Client: An arginine on a helix of my target, the bacterial UPF0102 protein C0617_16230, faces my nanobody. What surrounds it?

Target: MTEERLSLGRWGEEQASRFLRRKGMKILDRNMRTPVGEIDIVARLGKTLVFVEVKTRSSDAFGSPQEAVGPAKQRQILRTAQWYLGAGKGRGLQPRFDVVAVRPGQGGAASIEHIEDAFGA

Starting nanobody: QWQLVESGGGLVQAGGSLRLSCTASGFTVSSYDVGWYRQTAGNEREWVAFIDVSGNSYYADSVKGRFTISRDNAKNTVYLQMNSLKPEDTAVYYCAAFDDDDDDDDAYWGQGTPVTVSS

Predicted structure:
Amino acid sequence: MTEERLSLGRWGEEQASRFLRRKGMKILDRNMRTPVGEIDIVARLGKTLVFVEVKTRSSDAFGSPQEAVGPAKQRQILRTAQWYLGAGKGRGLQPRFDVVAVRPGQGGAASIEHIEDAFGA
Amino acid sequence: QWQLVESGGGLVQAGGSLRLSCTASGFTVSSYDVGWYRQTAGNEREWVAFIDVSGNSYYADSVKGRFTISRDNAKNTVYLQMNSLKPEDTAVYYCAAFDDDDDDDDAYWGQGTPVTVSS
Repeated sequence: MTEERLSLGRWGEEQASRFLRRKGMKILDRNMRTPVGEIDIVARLGKTLVFVEVKTRSSDAFGSPQEAVGPAKQRQILRTAQWYLGAGKGRGLQPRFDVVAVRPGQGGAASIEHIEDAFGA
Repeated sequence: QWQLVESGGGLVQAGGSLRLSCTASGFTVSSYDVGWYRQTAGNEREWVAFIDVSGNSYYADSVKGRFTISRDNAKNTVYLQMNSLKPEDTAVYYCAAFDDDDDDDDAYWGQGTPVTVSS
């Protein structure tokens, strides 16, 4: 189960990355690590710097954007983004925090829900 | 040589409908993600809708419930049915097909078809 969950998570992040590119975003980093945490995807859309949490689900259950990412995870993501911006990356860009929920579909397809601006600083 | 050709644009009154077509040559349209994008003067191109290889359709919030993307494999064509058009929908509409590499990839763009929605 652990190897299968890691493999599903990597697949989900790949599906999210492709989906975001189709929506016109440029992927800047994946699994971006800092001393204070990590971000699944960092992307750019025009003047917006988008920090993305990817949730890969094996079930059909959906929650609200707030329920998909709990307060502790939101704080970790916000802290990590602040570190990233403080390192001089993304100067002049407006940060946004998104959630992408990915479920396996038939034939290897993905079912994707993209929650833009899911939580704020 | 891959080609995408858009057609169906024009002038329409608010509340009206148009159907845009994106016809592919040199490749099979159902093997790729295909999307519709639009651009107004002085602004970056914005995503409208796309259909993936499995036939799942996705829409920008601004067009949900009014626009429908579809694919006709026999005609090698992707359509955008635009209903309940608003002046804010005025733009040049482009289709694009995406090679599904994990790189910022070889997107193949059409020439664009202008749509004007008058109030």

Consultant: That is target R22, numbering each chain sequentially rather than by an antibody scheme. It forms a salt bridge with binder D33 and rests against binder F50 and F98. All structures and binding changes here are computed by a model, not measured.

Client: What about D to V at position 100 and D to E at 103 in the binder?

Consultant: Computed binding is essentially unchanged, so the start remains the incumbent. In CDR3, V100 gives up a salt bridge to target R18 but still lies against it, while E103 loses a marginal contact with target R21. That bridge seems dispensable.

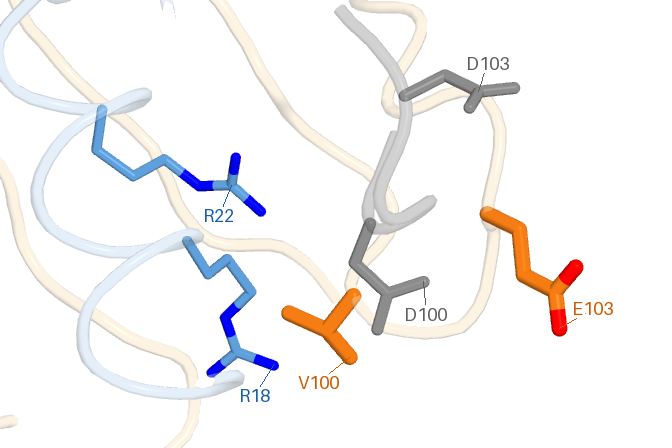
D to V at 100 and D to E at 103, with old side chains gray, new ones orange, and target R18 and R22 blue. The close-ups each come from a single predicted structure, whose polar contacts are dashed; the description keeps to bonds found in a majority of the models.

Client: D to A at position 33, D to E at 52, and D to Y at 102?

Consultant: Predicted binding is far weaker, with no reliable placement. Alanine cannot keep CDR1's salt bridges to target R18 and R22, a plausible cause. However, binder D52 also grazes target A110, and D102's backbone hydrogen-bonds to target R21.

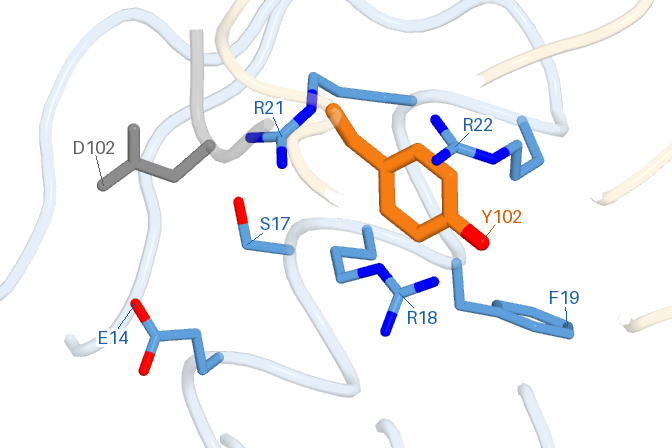
D to Y at 102, overlaid on the earlier pose near target R18 and R21.

Client: N to Y at position 56, D to V at 100, and D to T at 106?

Consultant: Computed binding goes up, making this the incumbent. In CDR2, Y56 trades a hydrogen bond to target A110's backbone for packing against A110 and S111. V100 touches target R18 without the bridge, and position 106 stays uninvolved. Binder Y58 gains a hydrogen bond to target I112's backbone, and binder D105 settles against target R21. The broad new ring may explain the gain, though no variant isolates it.

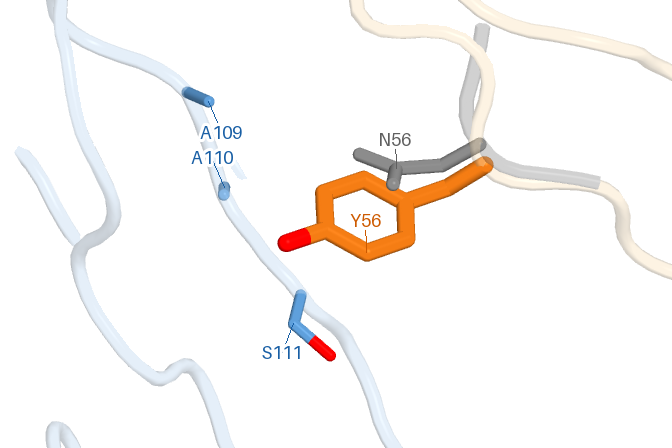
N to Y at 56, beside target A109, A110 and S111.

Client: Y to F at position 58, F to Y at 98, and D to N at 105?

Consultant: This scores far below the incumbent, and its pose is uncertain. F58 lacks the hydroxyl for bonding to target I112, Y98 adds one beside target R22, and N105 lacks the charge that pairs with target R21 and R22. Any could matter.

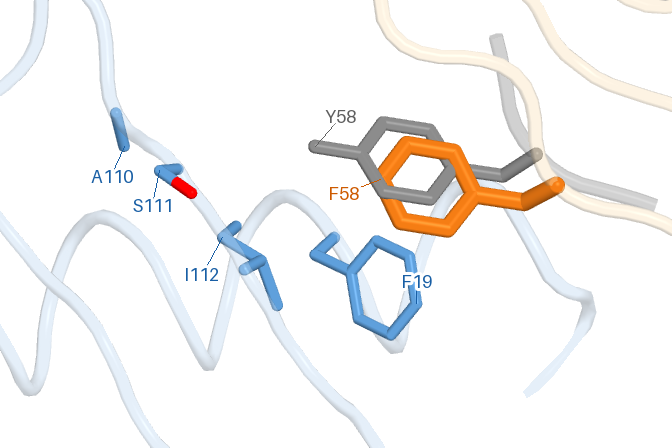
Y to F at 58, beside target F19 and I112.

Client: D to S at position 33, Y to F at 58, and V to I at 100?

Consultant: Computed binding drops sharply, leaving no dependable pose. Losing binder D33's charge and Y58's hydroxyl may be responsible, although isoleucine also adds bulk by target R18.

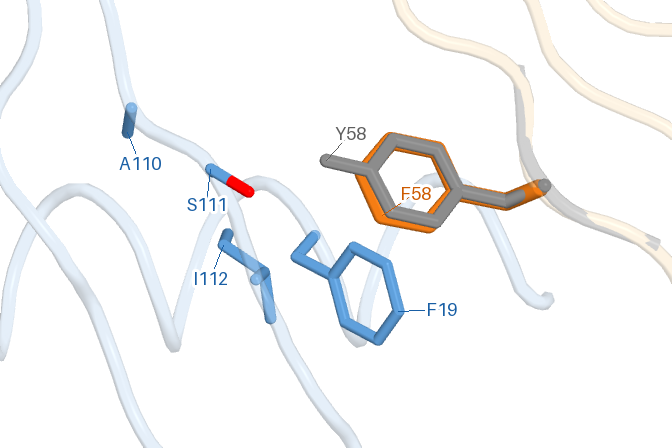
Y to F at 58, overlaid on the earlier pose near target F19 and I112.

Client: D to K at position 33, S to T at 54, and Y to F at 58?

Consultant: Predicted binding is much weaker, and the new contacts are unresolved. Lysine would probably repel target R18 and R22. Binder Y58's hydroxyl disappears again, and threonine enlarges a side chain touching target A109.

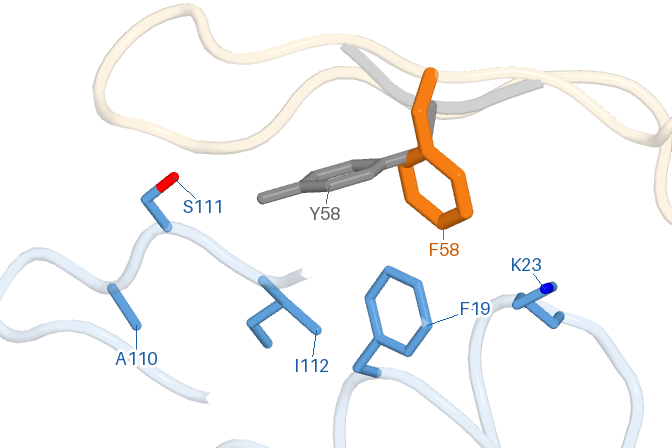
Y to F at 58, overlaid on the earlier pose near target F19, K23 and I112.

Client: D to E at position 33, S to V at 54, and Y to L at 58?

Consultant: The variant scores far lower and cannot be placed confidently. Glutamate keeps the charge but may overreach the target arginines. Valine removes a hydroxyl near target A109, and leucine removes the ring against target F19 and I112.

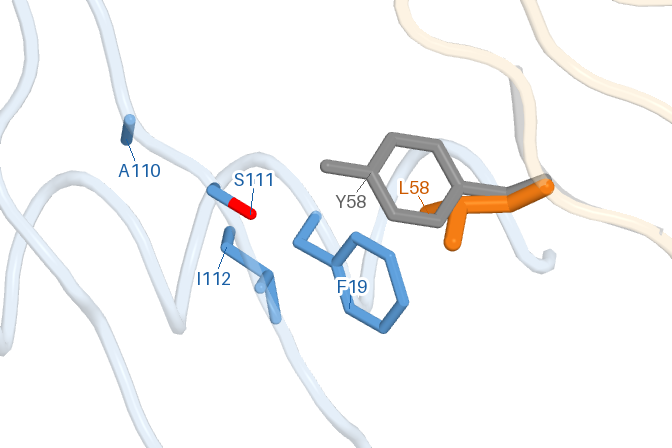
Y to L at 58, overlaid on the earlier pose near target F19 and I112.

Client: D to Y at position 52 and Y to V at 58?

Consultant: Computed binding goes down steeply, without a trustworthy pose. Valine is probably too short to replace tyrosine against target F19 and I112, while Y52 could crowd target A110.

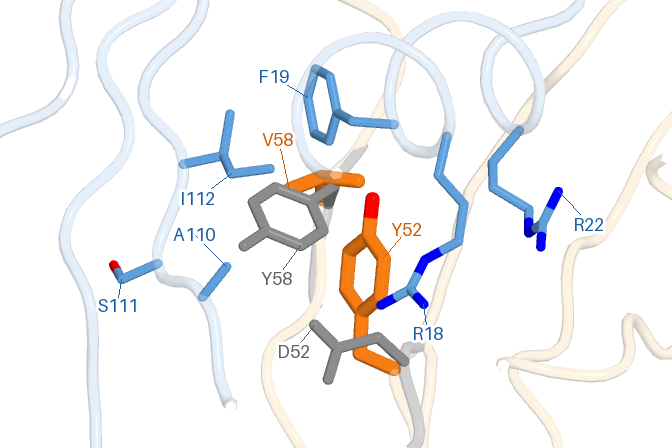
Y to V at 58 and D to Y at 52, overlaid on the earlier pose near target F19, A110 and I112.

Client: V to I at position 29, F to W at 98, and T to Y at 106?

Consultant: This scores below the incumbent. W98 still contacts target R22, and positions 29 and 106 make no lasting contact. But target R18 loses its bridge to binder D33 and its packing with V100, perhaps because the larger ring shifts the fit.

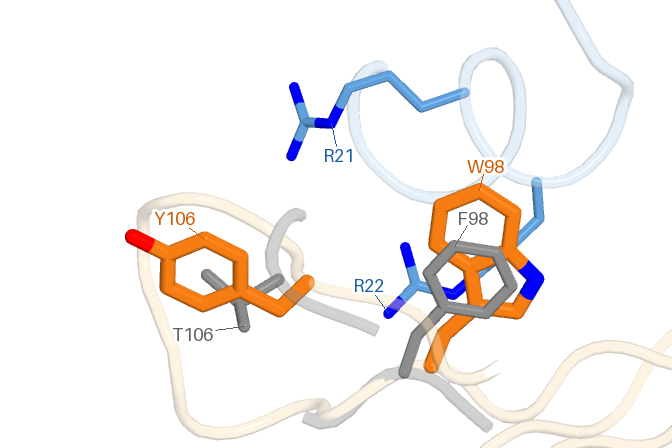
F to W at 98 and T to Y at 106, with target R21 and R22.

Client: F to V at position 50, D to L at 52, and Y to H at 58?

Consultant: Predicted binding is far weaker, with the placement in doubt. Binder F50 and Y58 together cover target F19, R22 and I112, so shrinking both plausibly strips that packing. Leucine's effect near target A110 cannot be separated out.

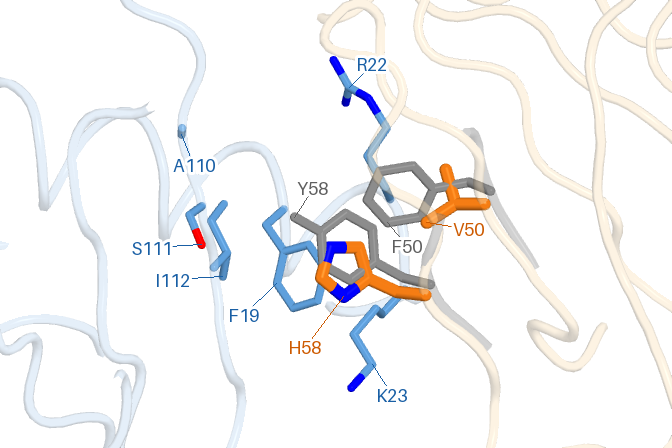
Y to H at 58 and F to V at 50, with target F19, R22 and I112.

Client: F to D at position 98 and D to W at 99?

Consultant: Computed binding falls a long way, and no clear pose emerges. An acid might seem suited to target R22, but arginine also offers a flat face and a hydrocarbon stem for a ring to cover. Tryptophan may also crowd where binder D99 only brushes it.

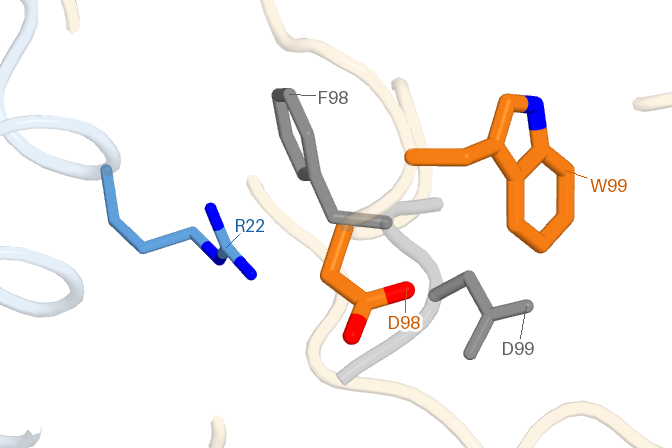
F to D at 98 and D to W at 99, overlaid on the earlier pose near target R22.

Client: Y to V at position 58 and D to W at 99?

Consultant: It scores far below the incumbent, with no settled pose. Valine forfeits tyrosine's ring and hydrogen bond at target I112, though bulk near target R22 could also be responsible.

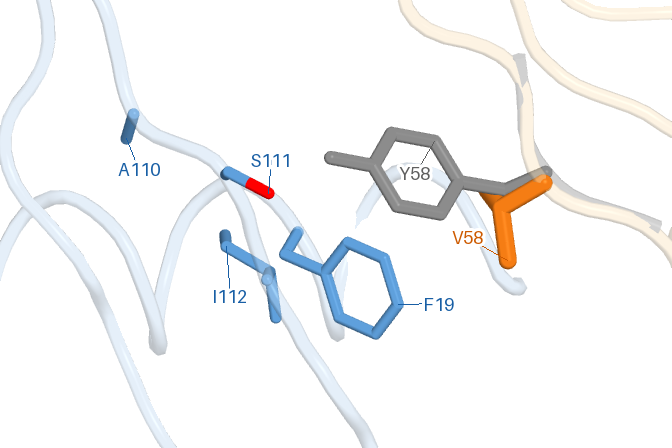
Y to V at 58, overlaid on the earlier pose near target F19 and I112.

Client: D to T at position 33 and F to D at 98?

Consultant: Predicted binding weakens greatly, and the geometry is unreliable. Target R22's original salt-bridge partner and one neighboring ring both go, and the new acid apparently cannot compensate.

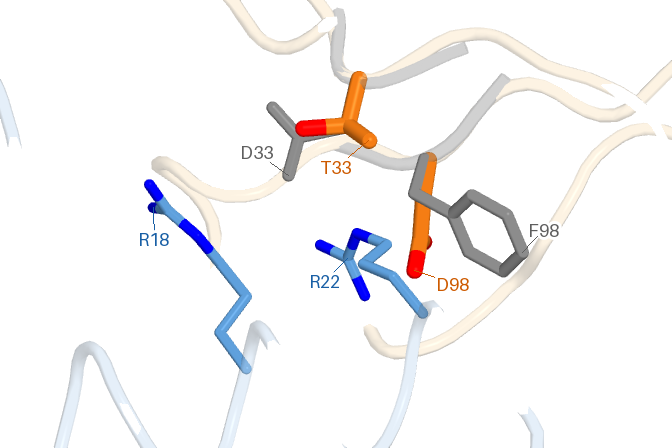
D to T at 33 and F to D at 98, overlaid on the earlier pose near target R18 and R22.

Client: D to W at position 33, F to E at 50, and D to Q at 105?

Consultant: Computed binding goes far down, without a credible pose. Two acids that pair with target arginines disappear, and a charge replaces the ring against target F19. Each is plausibly costly.

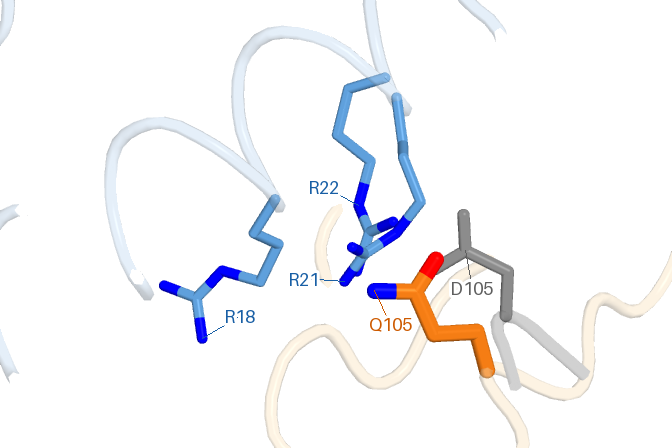
D to Q at 105, overlaid on the earlier pose near target R18, R21 and R22.

Client: F to E at position 98 and V to E at 100?

Consultant: The variant scores much lower, and its contacts are uncertain. Both substitutions replace nonpolar side chains lying against target R22 and R18, suggesting that opposite charge alone is insufficient.

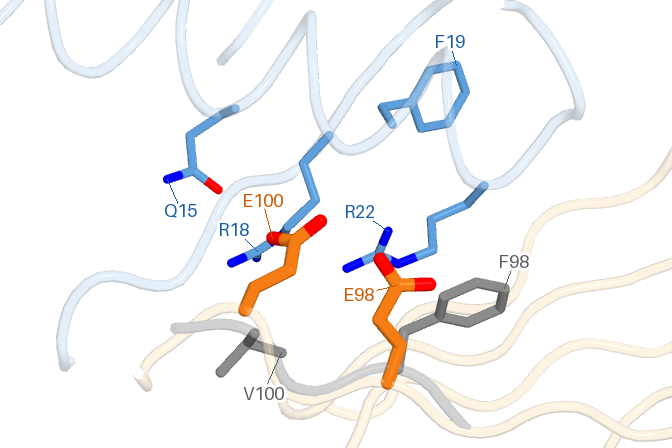
V to E at 100 and F to E at 98, overlaid on the earlier pose near target R18 and R22.

Client: S to G at position 54 and D to P at 103?

Consultant: Predicted binding is stronger, and both are carried forward. G54 keeps only a faint contact with target A109, and position 103 remains off the interface. Binder Y56, however, now reaches target G105 and A109 and hydrogen-bonds to Q106's backbone. Flexible glycine may let CDR2 settle, or proline may steady CDR3.

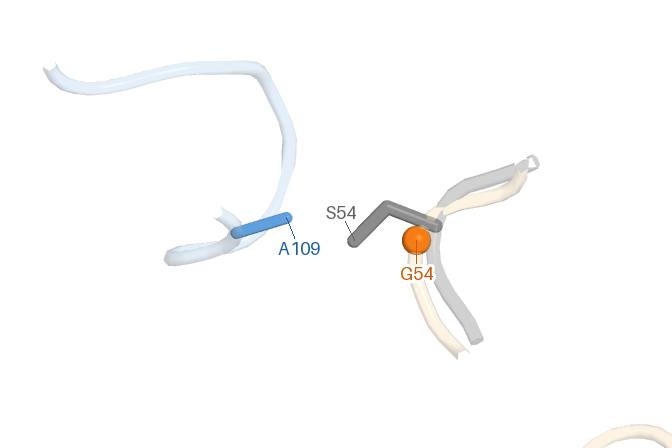
S to G at 54, beside target A109.

Client: D to N at position 52 and S to A at 57?

Consultant: Computed binding goes up, giving a new incumbent. N52 turns a marginal contact into a hydrogen bond with target A110's backbone, plausibly because an amide can donate one where aspartate cannot. Position 57 makes no lasting contact. Target R18 gains hydrogen bonds with the binder's V100 and D102 backbones and packs against D105 instead of V100, while binder Y56 leaves target A109.

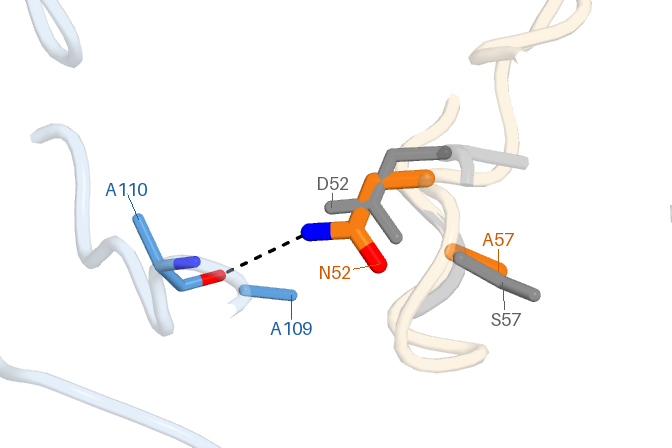
D to N at 52 and S to A at 57, with target A109 and A110.

Client: Which design is best overall?

Consultant: This incumbent, whose predicted binding is far stronger than the start's, with a confidently modelled interface. It carries N52, G54, Y56, A57, V100, P103 and T106.

Its sequence: QWQLVESGGGLVQAGGSLRLSCTASGFTVSSYDVGWYRQTAGNEREWVAFINVGGYAYYADSVKGRFTISRDNAKNTVYLQMNSLKPEDTAVYYCAAFDVDDPDDTAYWGQGTPVTVSS

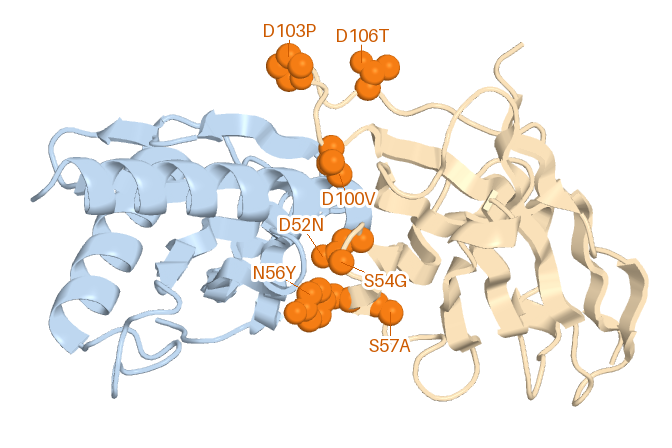
The final complex, with the target pale blue, the binder pale orange, and side chains differing from the start as orange spheres.

Client: What does this target want from a binder?

Consultant: The predictions favor aspartates at binder positions 33 and 105 for the target's arginines, with aromatic W47, F50 and F98 around target R22 and binder Y37 bonding to its backbone. Along the target's strands, they favor binder N52, Y56 and Y58, which hydrogen-bond to the backbone while the tyrosines also pack.

They argue against replacing binder D33 or Y58, even conservatively, shrinking F50, or exchanging F98 for an acid or a larger ring. Because substitutions always come in groups, each of these preferences is an inference.